# Designing a minibinder against a Thermus hydrogenase formation chaperone

The target is a HypC/HybG/HupF family hydrogenase formation chaperone from Thermus.

Target sequence: MCLAIPGRIVELLDENDHFAVVEVAGVRRKINVDLLKQEGVRPGDWVLIHVGFAMSKVSEEQAQAQLRLLAMLDEEAQAVEEVQGYRFD

Starting binder sequence: PEDELLSPAETERLAREFLRRIDSLPNASPEAKRSFRDLVRWMRRSGISRRLFRLFRRALRQYQ

Predicted complex (target, then binder):
Amino acid sequence: MCLAIPGRIVELLDENDHFAVVEVAGVRRKINVDLLKQEGVRPGDWVLIHVGFAMSKVSEEQAQAQLRLLAMLDEEAQAVEEVQGYRFD
Amino acid sequence: PEDELLSPAETERLAREFLRRIDSLPNASPEAKRSFRDLVRWMRRSGISRRLFRLFRRALRQYQ
């Protein structure tokens, strides 16, 4: 399964709750929440996002742990590029 | 278990059926239809779990 990205629901956009504004790493995106309709979502909830969909709800603790892991992986990728000496755009 | 992927043949059959159904939904906005199609195309390449199949089918039924 591909890596899902955590985000926090900021607001619900639609009377029927098709979409929500979700904050992902400081950027707000419009995410389809239809898969979570029966469970329900509210502003402040953390969700895992894949392919423009909120796939599941998670605790804030789990979301923050996953964000830290993603940040560490990004830092390692940048360090590897510097060691290899490539400077392509 | 419900997290197991369906076979490749079943996945392909269901993906084609879902795309056809999305095109004919009378009560979904063009934006929602686009998001549904994107998810189906990803599932077609990656596989459909039984859980995801049930959730997606339920979501589509809301707009039939």
């Amino acid at each position: 399964m591909c890596l899902a990205i955590p985000g926090r629901i900021v607001e619900l956009l639609d009377e029927n709750d098709h979409f929500a504004v979700v904050e992902v790493a400081g950027v707000r995106r419009k995410i389809n929440v239809d898969l979570l309709k029966q469970e329900g979502v509210r502003p402040g909830d953390w969700v895992l996002i894949h392919v423009g969909f909120a796939m599941s709800k998670v605790s804030e603790e789990q979301a923050q742990a996953q964000l830290r892991l993603l940040a560490m992986l990004d830092e390692e990728a940048q360090a590897v590029e510097e060691v290899q000496g490539y400077r392509f755009d | 278990p419900e997290d197991e992927l369906l076979s490749p043949a079943e996945t392909e059959r269901l993906a084609r059926e879902f795309l056809r159904r999305i095109d004919s939904l009378p009560n979904a906005s063009p934006e929602a239809k686009r998001s549904f199609r994107d998810l189906v195309r990803w599932m077609r390449r990656s596989g459909i779990s039984r859980r995801l199949f049930r959730l997606f089918r339920r979501a589509l039924r809301q707009y039939q």

Nothing here is measured in a lab: every structure and every outcome is a computed prediction.

1. In the binder's second helix, Phe36 rests against the target's Asp34 and Phe53, and Leu39 also meets Phe53. What happens with F36S and L39T? The design ranks lower than the start, which remains the current lead. The prediction cannot place it reliably, perhaps because small polar side chains leave Phe53 poorly covered.

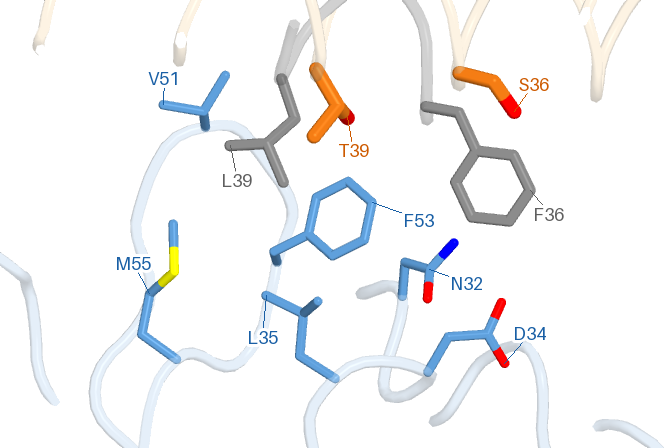
F36S and L39T overlaid on the earlier pose near target Asp34 and Phe53, with old side chains gray, new ones orange and target residues blue. Each close-up shows one of several predicted models, with close polar atoms joined by dashes; only those that persist from model to model count as bonds in the text.

2. On the same helix, Ser35 hydrogen-bonds to target Asn32 and joins Leu39 against Phe53, while Trp42 hydrogen-bonds to target His50 and touches Val51. How do the aromatic mutations S35W, L39W and W42Y fare? They underperform in silico. No dependable complex emerges; the new tryptophans may crowd Phe53.

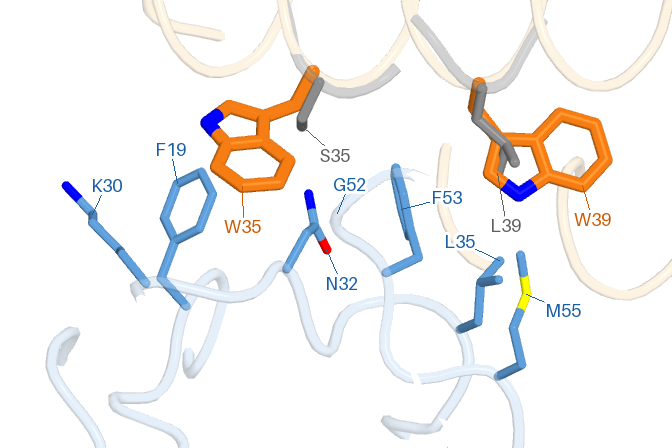
S35W and L39W on the earlier pose, near target Asn32 and Phe53.

3. What if L39M and W42N replace the leucine on target Phe53 and the tryptophan on target His50 and Val51? The pair is predicted to impair binding. Its contacts are uncertain, but asparagine probably cannot replace the broad face of an indole ring.

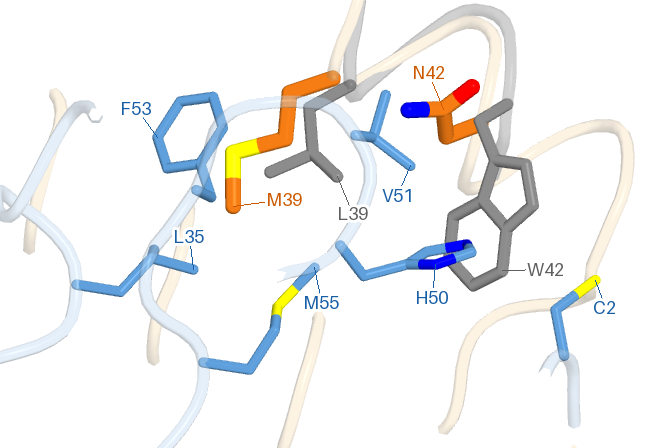
L39M and W42N on the earlier pose, beside target His50, Val51 and Phe53.

4. In the binder's third helix, Arg58 hydrogen-bonds to target Gln38 and Ala59 touches target Asp34. What do R58F and A59I do, together with S35T beside target Asn32 and Phe53? The design comes out behind in the prediction. Its placement is unresolved, though greasy side chains may suit Gln38 and Asp34 poorly.

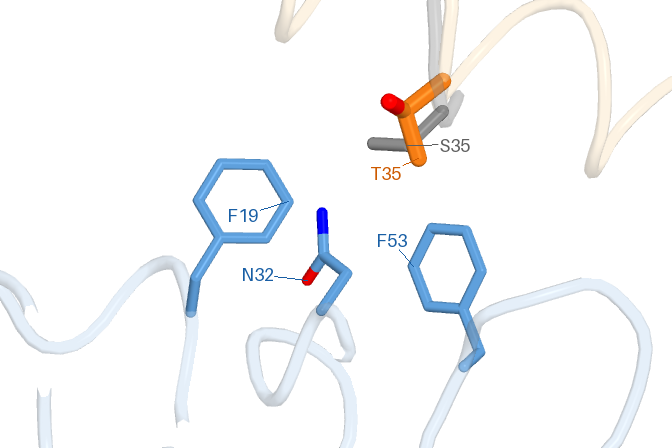
S35T on the earlier pose, with target Phe19, Asn32 and Phe53.

5. Second-helix Glu31 touches target Phe19 and forms a salt bridge with target Lys30, while Ala59 sits against target Asp34. Are E31Y and A59Y expected to help or hurt? They are expected to hurt. The binder finds no settled position, possibly because tyrosine needs more room than the Ala59 site offers.

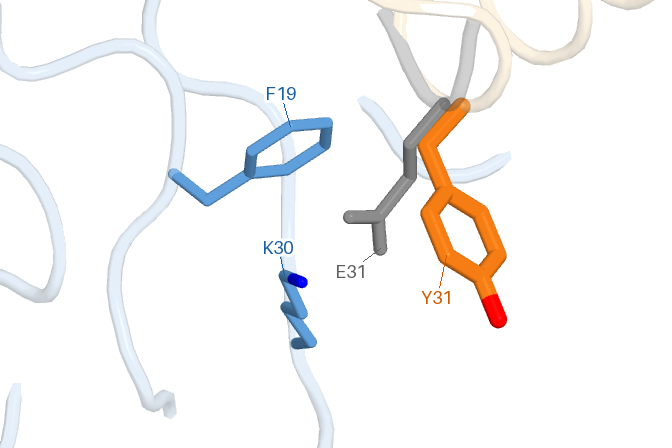
E31Y on the earlier pose, near target Phe19 and Lys30.

6. Leu39 meets target Phe53; in the third helix, Leu55 grazes target Leu35 and Tyr63 hydrogen-bonds to target His18 and Asp34. Where do L39I, L55A and Y63H leave the design? It ranks lower, so the start is still the current lead. The geometry is unclear, but a shorter histidine might miss the tyrosine's partners.

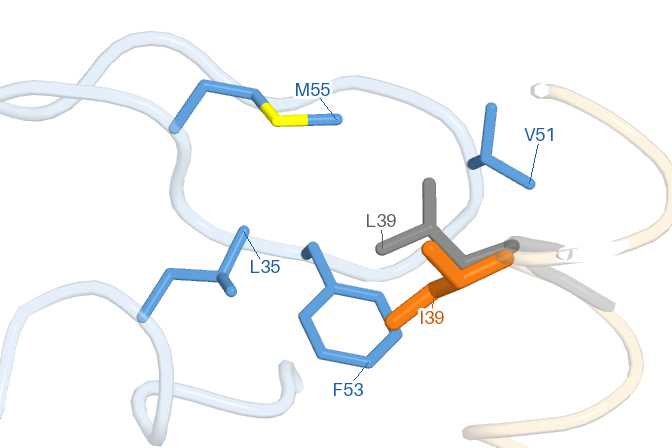
L39I on the earlier pose, among target Val51, Phe53 and Met55.

7. E31R reverses the charge paired with target Lys30, and F36Y adds a hydroxyl to the ring on target Asp34 and Phe53. What is the net effect? The design comes out far ahead in the prediction and becomes the current lead. Tyr36 keeps the ring contacts and hydrogen-bonds to Asp34. Binder Trp42 now touches target Met55, and third-helix Arg51 hydrogen-bonds to that residue's backbone, while binder Phe56 and Tyr63 lose their packing against target Leu35 and Asp34, respectively. Since Arg31 puts a like charge near Lys30, the hydroxyl seems the likelier source of the gain, although neither mutation is tested alone.

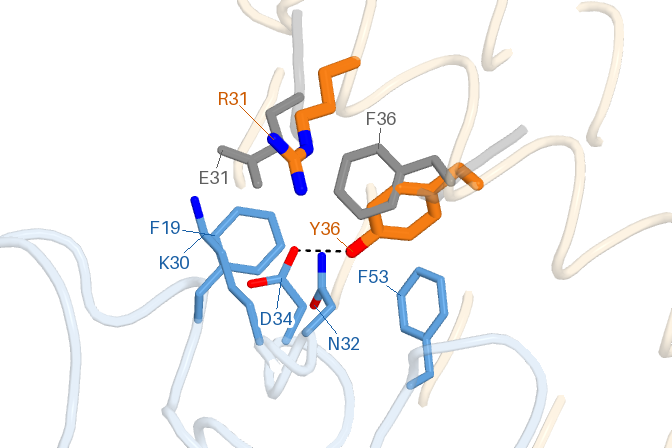
F36Y and E31R with target Lys30, Asp34 and Phe53.

8. What follows when Y36F removes the hydroxyl bonded to target Asp34, R51K alters the partner of the target's Met55 backbone, and A59R enlarges the alanine on Asp34? The design ranks far below the current lead. It cannot be placed with confidence; lost hydrogen bonds and crowding are both plausible causes.

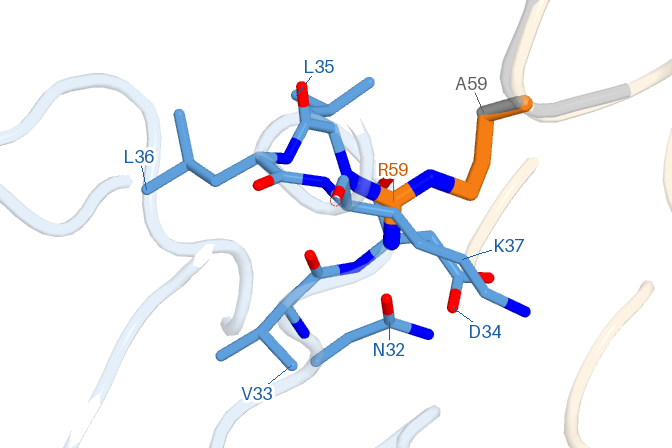
A59R on the earlier pose, near target Asp34, Leu35 and Lys37.

9. Leu39 now lies against target Val51, Phe53 and Met55, Trp42 against target His50, Val51 and Met55, and Leu55 against target Leu35. How do L39F, W42V and L55A compare? They underperform badly in silico, leaving no trustworthy contacts. All remain hydrophobic, which suggests that size and shape matter here too.

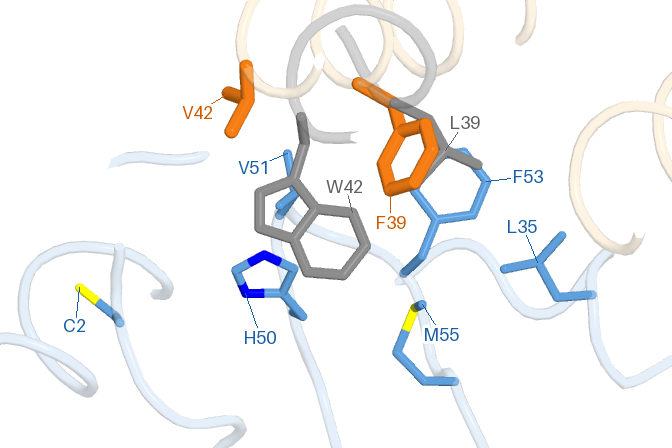
L39F and W42V with target His50, Val51, Phe53 and Met55.

10. Tyr36 bonds to target Asp34, and Arg51 to the backbone of target Met55. What about Y36F with R51E? The pair is predicted to impair binding severely. The arrangement is uncertain, but neither new side chain can donate those hydrogen bonds, and glutamate may repel the target's nearby Glu39.

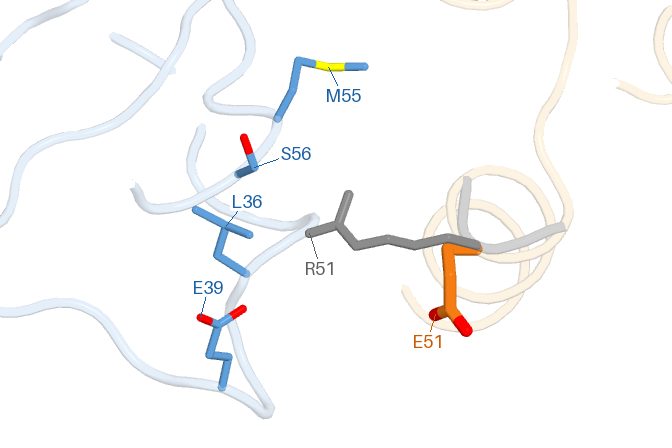
R51E on the earlier pose, beside target Glu39, Met55 and Ser56.

11. Leu55 and Ala59 face target Leu35 and Asp34, respectively. How does this loop receive the rings of L55F and A59F? The design falls far behind in the prediction. No clear binding mode appears, perhaps because the added bulk holds the third helix away from the loop.

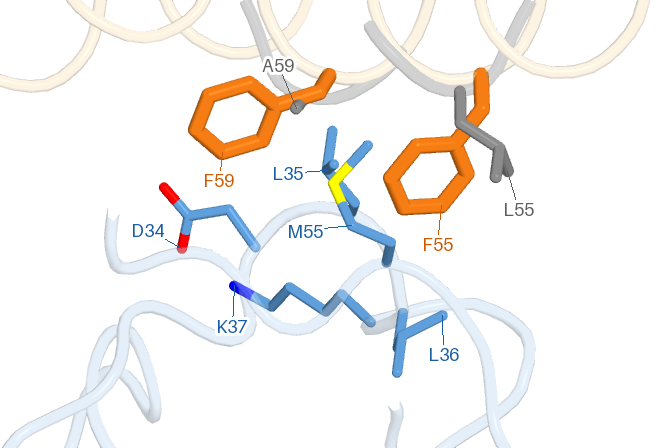
L55F and A59F on the earlier pose, near target Asp34 and Leu35.

12. Second-helix Asp38 and Ser46 have no consistent contact with the target. What comes of D38R and S46N? The design ranks higher, and both mutations join the current lead. Arg38 only brushes target Val51, as Asn46 does target Cys2, so the contacts do not explain the gain.

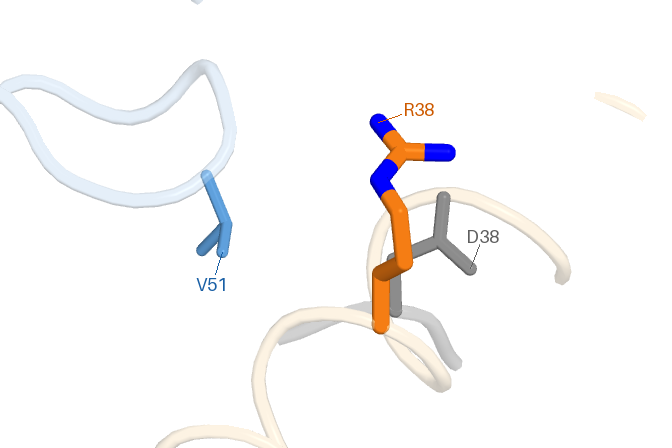
D38R beside target Val51.

13. Tyr36 engages target Asp34 and Phe53, while Trp42 spans target Cys2, His50, Val51 and Met55. What do Y36M and W42F bring? They are expected to hurt greatly. The new contacts cannot be read reliably, but methionine lacks the hydroxyl for Asp34, and phenylalanine probably covers less of the tryptophan's patch.

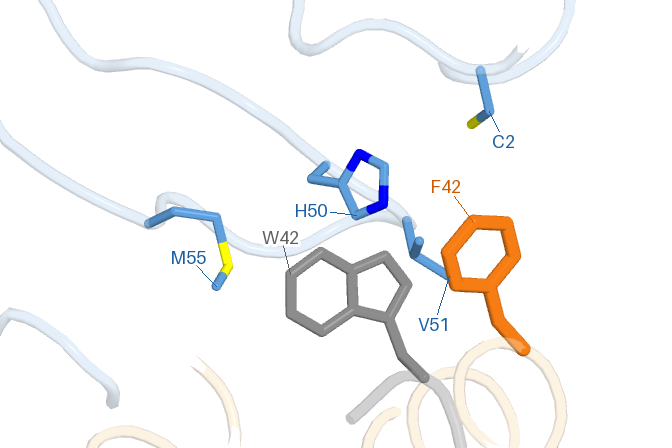
W42F with target Cys2, His50, Val51 and Met55.

14. In the second helix, Arg31 and Ala32 now lack stable target contacts, and Ser35 touches target Phe53. How does a design with R31H, A32M and S35H perform? It outperforms the current lead in silico and replaces it. Met32 settles against target His18 and Phe19. His35 meets target Asn32, Gly52 and Phe53 and hydrogen-bonds to the backbone of target Val51. His31 has no lasting partner, so the other mutations probably supply the gain by extending the interface, though their shares are unknown.

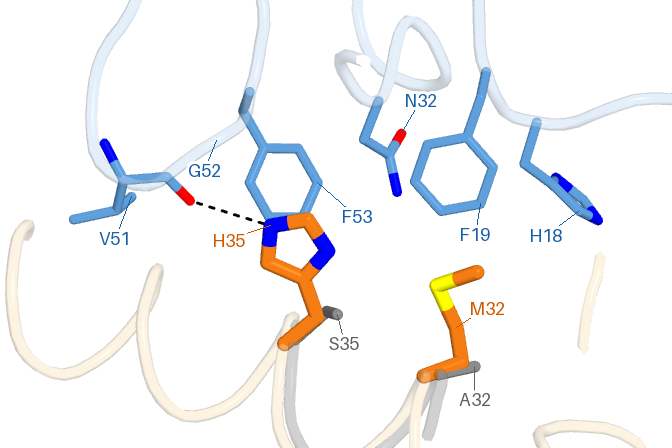
S35H and A32M with target His18, Phe19, Asn32, Val51 and Phe53.

15. Asn46 skims target Cys2, and Tyr63 hydrogen-bonds to target His18 and Asp34. Arg51 now forms a salt bridge with target Glu39, bonds to the Met55 backbone and touches Ser56. Where do N46Y, R51K and Y63E rank? Far lower than the current lead. The complex is poorly defined; lysine may lack arginine's reach, and Glu63 may repel Asp34.

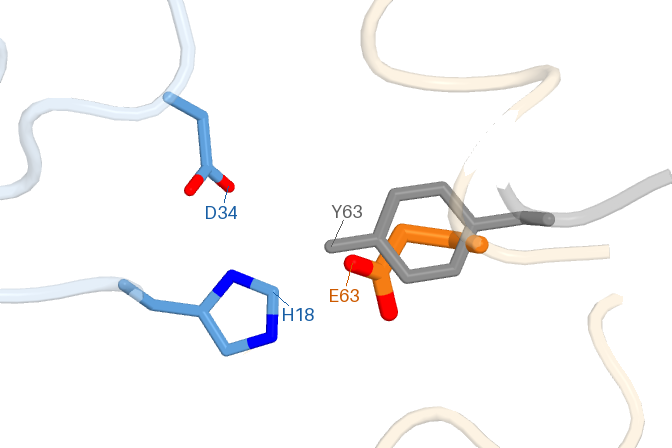
Y63E near target His18 and Asp34.

16. Arg38 lightly contacts target Val51, while Arg51 engages target Glu39, Met55 and Ser56. What if R38F and R51F make both aromatic? The mutations are predicted to impair binding sharply and are not kept. No reliable placement results, plausibly because phenylalanine offers neither the salt bridge nor the hydrogen bond of Arg51.

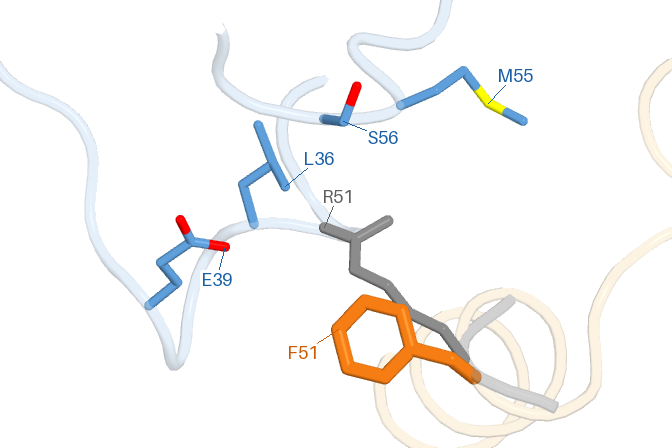
R51F on the earlier pose, with target Glu39, Met55 and Ser56.

The best design overall ranks far higher than the start and carries E31H, A32M, S35H, F36Y, D38R and S46N.

Final binder sequence: PEDELLSPAETERLAREFLRRIDSLPNASPHMKRHYRRLVRWMRRNGISRRLFRLFRRALRQYQ

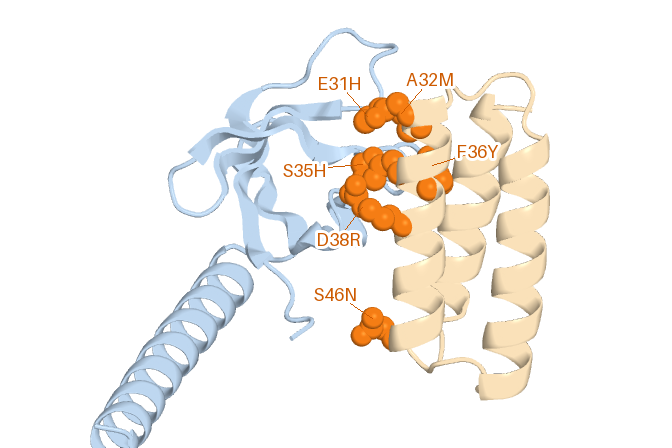
The whole final complex, with the target pale blue, the binder pale orange and side chains that differ from the start as orange spheres.

The predictions favor a binder that covers the target's Val51, Phe53 and Met55 with well-fitted hydrophobic side chains. Binder Leu39 and Trp42 form this center, supported by Leu52 on target Met55. Around it, Leu55 meets target Leu35, Met32 reaches target His18 and Phe19, and His35 combines ring packing with a hydrogen bond to the target's backbone.

They also favor specific polar partners: Tyr36 for target Asp34, Tyr63 for target His18 and Asp34, Arg51 for target Glu39 and the Met55 backbone, and Arg58 for target Gln38. A small alanine suits binder position 59.

The predictions disfavor designs that enlarge Ala59, shrink Trp42, reshape Leu39 or Leu55, or replace Tyr36, Arg51 or Tyr63, even with similar residues. Because every design changes several positions together, these preferences for individual residues remain inferences.